# Fitting a helical minibinder to an RDD domain-containing protein

A serine stands out on the target helix at the center of this site, offering a hydroxyl group among mostly hydrophobic neighbors. The target is an RDD domain-containing protein from Furfurilactobacillus, and the binder is an 88-residue minibinder that lays two helices against it.

Target sequence: MNRDDIFARLGSLLSQMKWVNRLQLLFDFLMFYGAWQVFFGAQPAMLFGVAMPRTNAAMVTFLFAMISWSFSAIRSNYRRQGLMLISTLKGKTLSEEETNVIRQFK

Starting binder sequence: PPPTPGEEANRLNRASLGLGLETYANIFEHSRKRQRYLERRDQYGPEEQREIERRFDERQRELEAMPAEANRVFGEFLEAAARAKAAA

The two are predicted to dock like this:
Amino acid sequence: MNRDDIFARLGSLLSQMKWVNRLQLLFDFLMFYGAWQVFFGAQPAMLFGVAMPRTNAAMVTFLFAMISWSFSAIRSNYRRQGLMLISTLKGKTLSEEETNVIRQFK
Amino acid sequence: PPPTPGEEANRLNRASLGLGLETYANIFEHSRKRQRYLERRDQYGPEEQREIERRFDERQRELEAMPAEANRVFGEFLEAAARAKAAA
């Protein structure tokens, strides 16, 4: 891969990491909300306008945690791919813009 | 060529993600249908109520097994991730 191809791929990876991070945060919020309903709800839990038994709410909350962890692992995989590409640039002089891109993987 | 430990872990992670989303969708749909029935419960006779509720209970037991399958695949992912870390 030439230098331009490496930095194009790094930009794509950063974009994918940002989207996956947003999805992870969404499911983290859903997990905490679900846990709140399971432990502190006095009635059948209400998730997204649907009343359900606490057992179902607990199952759904657990699944949100799993899904969040899965997205975190995907983000980590993208980060590792970026670091591998960056290692091919070792010993080369980098511009300020290129250095700023690389720093976002660390 | 055979997958690297990292590729196998990523494949299993994406499989567990798909199962998790599918399981969530099934639990939500079941709970929504049950809620709609309960809102209209008085429209049914006692014998109909017992049969409908039996069907919901049966579906509930089926759904309680689905998180276990998603969790099993997630466990396989965690094992593959540990193997990939050890190989690095």

All structures and all gains or losses in binding are computed, and none has been checked by experiment. Each variant is built on the best design so far and compared with it.

## The first helix beside target Ser70

The variant L17Y is predicted to bind far worse than the starting design. On the binder's first helix, Leu17 rests against target Ile67, Ser70 and Phe71. Tyrosine keeps Ser70 but trades Ile67 and Phe71 for target Ile74, which suggests that its long, polar-tipped ring fits this patch less well than a compact aliphatic group. Leucine stays.

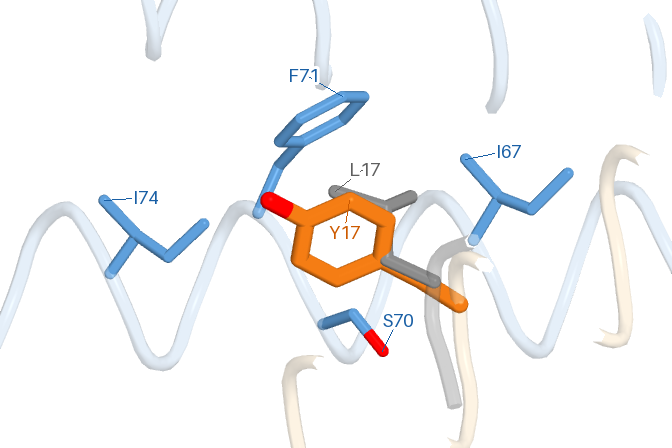
L17Y beside target Ile67, Ser70, Phe71 and Ile74, with the old side chain in gray, the new one in orange and target residues in blue. In every panel, a dashed line is a polar contact in that particular model; a bond that most other predictions lack is treated as absent in the text.

## The second helix opposite target Phe62

The substitution N71M is expected to enhance affinity. Both the binder's asparagine and its replacement lie against target Phe62, so the partner is unchanged. The benefit may come from removing a polar amide from a hydrophobic surface, where it sheds water with little compensation. Met71 is carried forward.

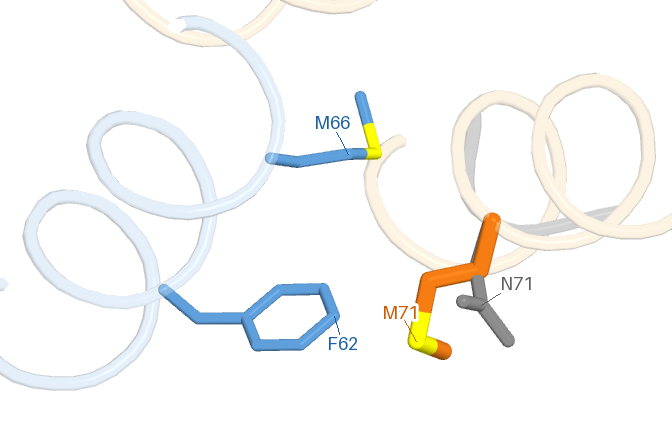
N71M with target Phe62 and Met66.

## Along the first helix, from target Asn77 to Leu63

N10T is predicted to diminish binding sharply. Binder Asn10 only grazes target Asn77, and threonine does the same. Nearby, binder Arg14 loses a hydrogen bond to target Tyr78, but the contacts at position 10 itself do not explain so large a drop. Asn10 is retained.

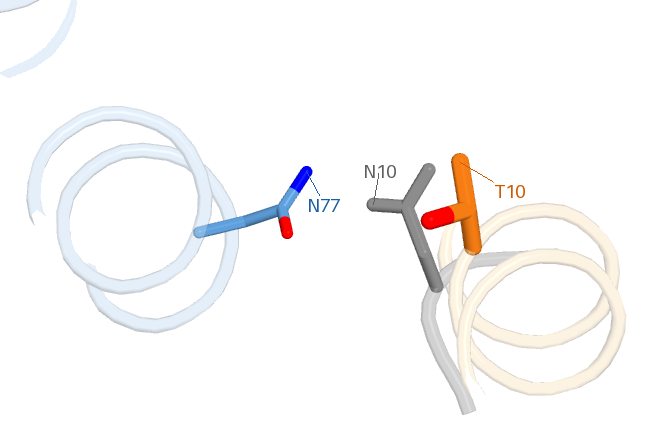
N10T next to target Asn77.

G20N leaves predicted binding about the same. Binder Gly20 skims target Leu63, Met66 and Ile67, whereas asparagine packs against them, so added contact does not guarantee a gain. The bond from binder Arg14 to target Tyr78 disappears here too, making its loss a doubtful explanation for the N10T result. The best design so far keeps glycine.

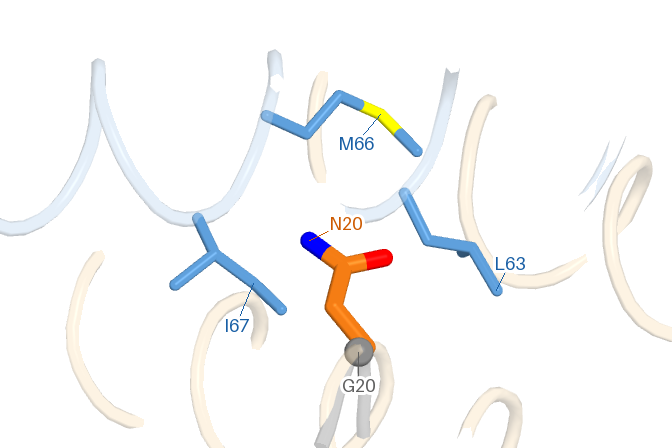
G20N facing target Leu63, Met66 and Ile67.

With N10E, expected affinity is essentially unchanged. Glutamate preserves the light touch on target Asn77 and brushes target Ile74, against which binder Arg14 now settles. Position 10 thus accepts glutamate more readily than threonine, perhaps because branching next to the backbone suits this helix poorly. The substitution is not adopted.

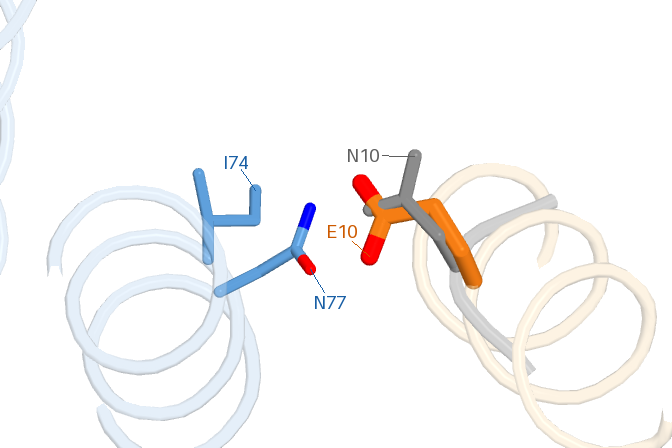
N10E near target Ile74 and Asn77.

The combination N13Y/R14Y/S16R/F74N underperforms badly in silico. Beforehand, binder Asn13 hydrogen-bonds to the side chain and backbone of target Ser70, and Arg14 to target Tyr78. Binder Ser16 lightly touches target Met66 and Ser70, while Phe74, on the second helix, covers target Met66 and Trp69. The variant cannot be placed reliably on the target and is dropped. Lost hydrogen bonds, crowding and lost hydrophobic cover are all plausible causes, but they cannot be separated.

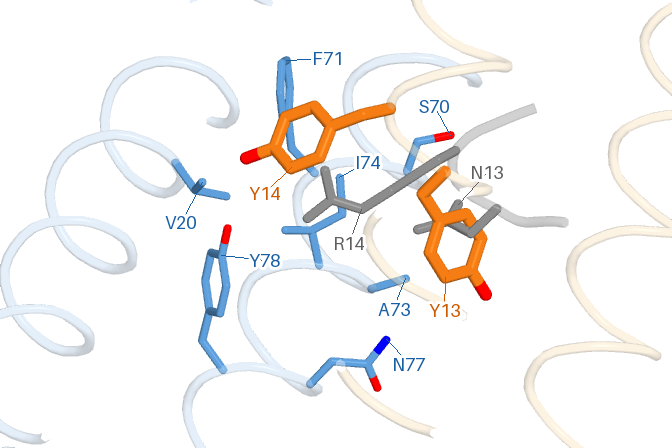
N13Y and R14Y among target residues including Ser70, Phe71, Ile74 and Tyr78.

## The second helix over target Phe62 and Met66

M71G is predicted to boost binding. Where binder Met71 leans on target Phe62, glycine makes only glancing contact with Phe62 and Met66. Its binder neighbors gain, however: Pro67 now meets target Phe62, and Ala70 meets target Met66. Like methionine, glycine avoids the original polar amide, and its small size may also let the helix sit closer. Gly71 joins the best design so far.

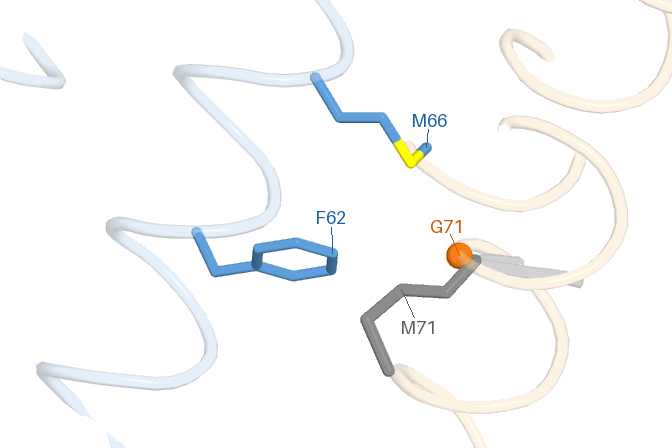
M71G opposite target Phe62 and Met66.

Next door, A70K makes the design far less likely to bind, by the model. The methyl group of binder Ala70 sits against target Met66, and with lysine no dependable binding arrangement emerges. A long, charged side chain is probably hard to accommodate in this close, nonpolar space. Alanine remains.

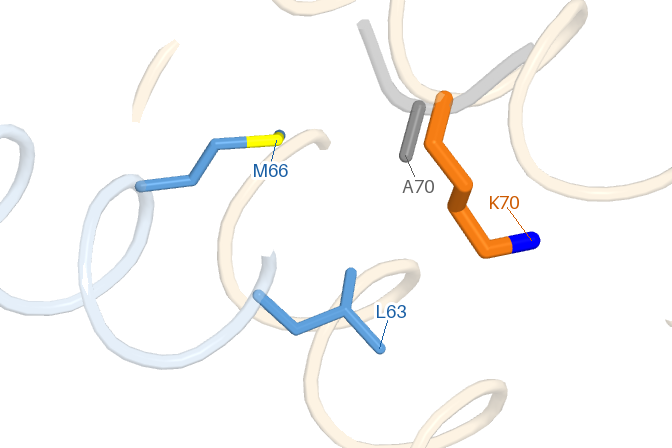
A70K with target Leu63 and Met66.

## Both helices around target Met59 and Leu63

G6Q/G20N/Y24A/P67F outperforms the best design so far in silico. Binder Phe67 keeps the proline's contacts with target Met59 and Phe62 and adds Leu63. Binder Ala24 also meets Leu63, giving up the tyrosine's contacts with target Val60 and Phe64. Asn20 fills in against target Leu63, Met66 and Ile67, and Gln6 just reaches target Asn77 and Arg80, where glycine had no steady partner.

The effects spread. Binder Phe28 gains target Leu47, Met52 and Val60, while binder Ser31 loses its hydrogen bond to target Asn56, Arg32 leaves target Val50, and Ala70 leaves target Met66. Removing a ring from one helix and adding one to the other may reseat the binder, but no single substitution can take the credit, and G20N alone was neutral in an earlier background. All four are carried forward.

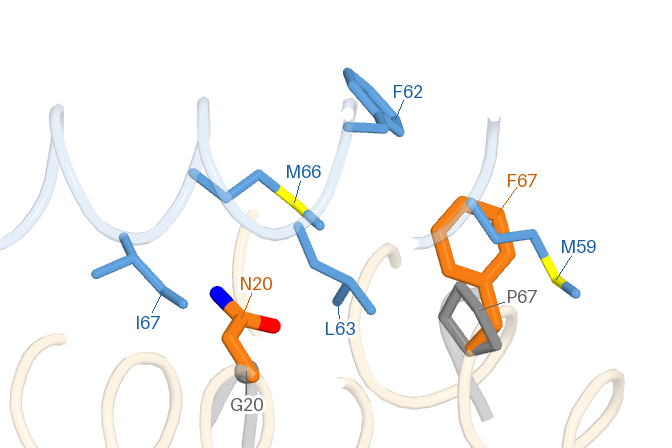
P67F and G20N around target Met59, Phe62, Leu63, Met66 and Ile67.

L17A/N20H/I27V/E64Q is expected to reduce affinity. Binder Ala17 loses target Phe71 and only skims Ile67 and Ser70. Val27 keeps target Asn56 and Val60 but loses Met59, which Gln64 also touches more lightly than glutamate did. His20 retains the asparagine's partners, while binder Gln35 loses its hydrogen bond to the backbone of target Ala51. Thinner hydrophobic packing is a reasonable reading of the combined loss, and the variant is set aside.

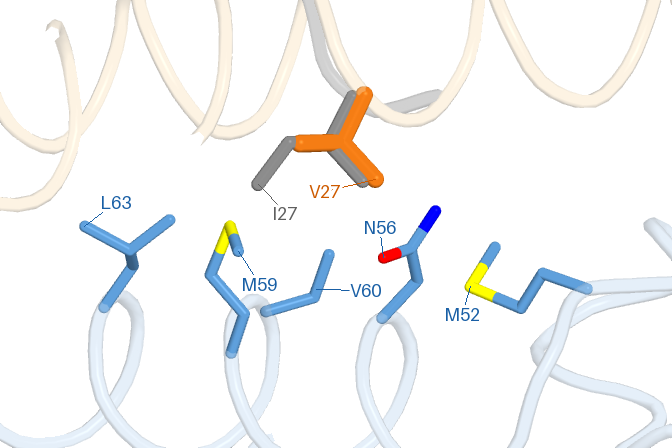
I27V with target Met52, Asn56, Met59, Val60 and Leu63.

A24Y/H30F/F67K/L78P is predicted to bind much worse. In the best design so far, binder Ala24 touches target Leu63, His30 grazes target Asn56, Phe67 spans target Met59, Phe62 and Leu63, and Leu78 rests on target Trp69. The variant's placement is too uncertain to give new contacts. Lysine brings charge to a hydrophobic patch and proline can disrupt a helix, though the added rings could also contribute. None is kept.

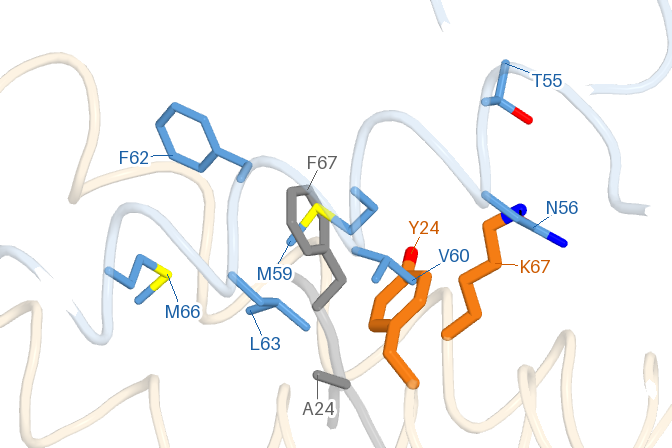
A24Y and F67K near target residues including Met59, Val60, Phe62 and Leu63.

By the model, L17Y/I27S/F28W/L78E is far less likely to bind. No trustworthy complex is obtained, so only the old contacts offer clues. Binder Phe28 nestles among target Leu47, Phe48, Val50, Met52, Val60 and Phe64, where tryptophan may be too large. Serine and glutamate make binder positions 27 and 78 polar, although they face target Met59 and Val60 in one case and Trp69 in the other. L17Y was already strongly unfavorable alone, so the cost of the others is unknown. This variant is also discarded.

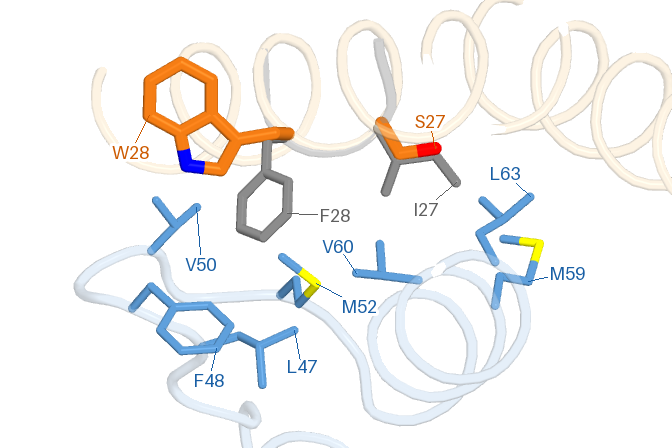
F28W and I27S, laid onto the earlier design's pose, with target Leu47, Phe48, Val50, Met52, Met59, Val60 and Leu63.

## The first helix against target Ile67

N20E performs about equally in silico. Glutamate keeps binder Asn20's packing against target Leu63, Met66 and Ile67 and adds a hydrogen bond to target Ser70. The cost of partly burying a charge may cancel the value of that bond. Asn20 stays.

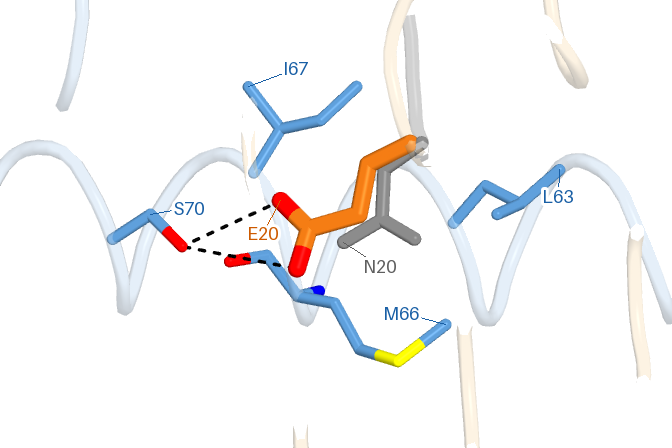
N20E beside target Leu63, Met66, Ile67 and Ser70.

L21I has little effect on expected affinity. Binder Leu21 contacts target Phe27 and Ile67, and isoleucine holds only Ile67, suggesting that the Phe27 contact contributes little. Leucine is retained.

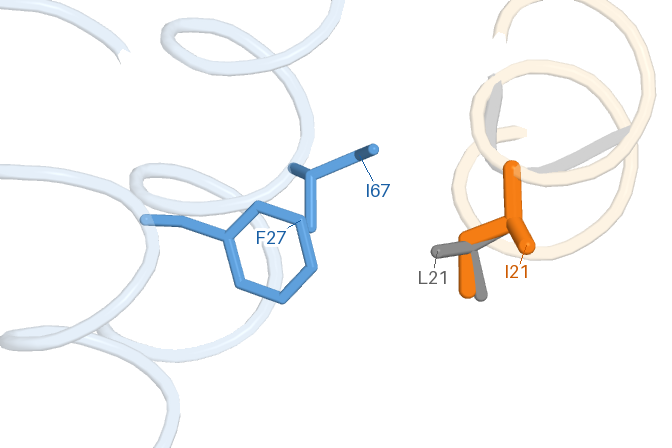
L21I with target Phe27 and Ile67.

## The aromatic face of the second helix

F74I is predicted to bind about as well as the best design so far. Binder Phe74 lies on target Met66 and Trp69, while isoleucine lies on Met66 and Phe62. Elsewhere, binder Gln6 closes on target Arg80, Asn20 loses target Met66, and Phe77 loses target Ala73. These exchanges appear to balance, and Phe74 is kept.

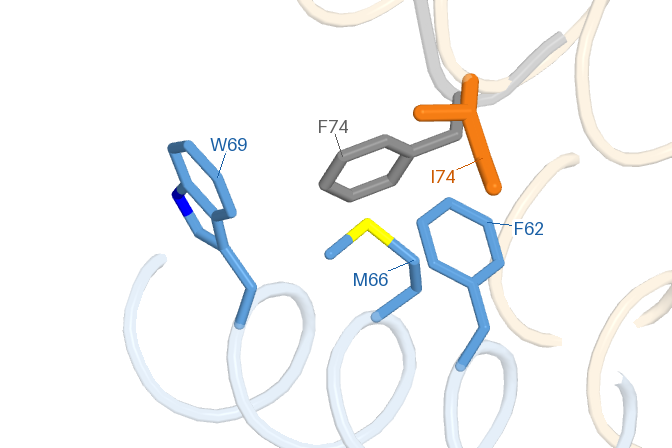
F74I among target Phe62, Met66 and Trp69.

F67I leaves modelled binding roughly level. Isoleucine keeps the ring's contacts with target Met59 and Leu63 but not Phe62, and binder Ile27 loses its packing against target Asn56 and Met59. An aliphatic side chain seems able to stand in for the ring, but with no gain, Phe67 remains.

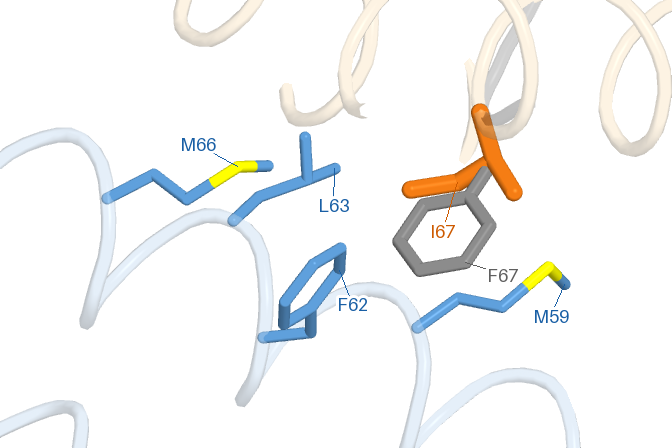
F67I against target Met59, Phe62, Leu63 and Met66.

## The whole interface

The best design overall carries G6Q/G20N/Y24A/P67F/N71G relative to the start. It is predicted to bind far better than the starting design, and its interface is modelled with confidence.

Final binder sequence: PPPTPQEEANRLNRASLGLNLETAANIFEHSRKRQRYLERRDQYGPEEQREIERRFDERQRELEAMFAEAGRVFGEFLEAAARAKAAA

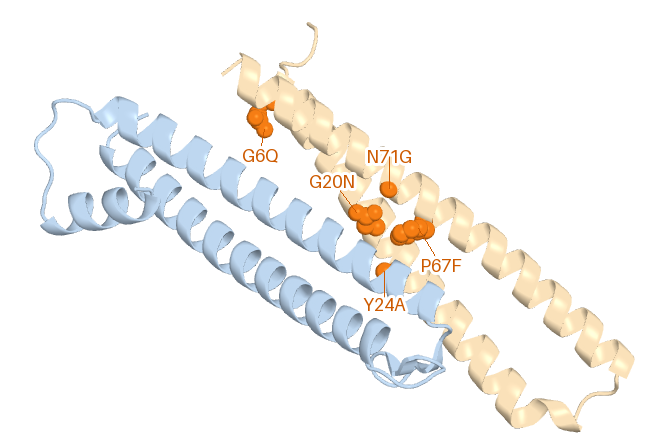
The final complex, with the target in pale blue, the binder in pale orange and side chains that differ from the start as orange spheres.

Against this target, the predictions favor a long hydrophobic face with a few polar anchors. On the binder's first helix, Leu17, Leu21 and Ile27 supply aliphatic packing, and Phe28 fills the cluster around target Phe48 and Met52. On the second, positions 67 and 74 accept either phenylalanine or isoleucine, while Phe77 and Leu78 cover target Ala73 and Trp69. Binder Asn13, Gln35 and Gln60 hydrogen-bond to target Ser70, Ala51 and Asn56, respectively, although none is tested alone.

The predictions also favor small binder residues near target Phe62 and Met66, namely Ala70 and Gly71, and they favor Ala24 within the combination that brings Phe67. Binder position 20 tolerates glycine, asparagine or glutamate. They argue against tyrosine at 17, threonine at 10 and lysine at 70, and, less specifically, against combinations that trim the hydrophobic face or put charge or proline into it.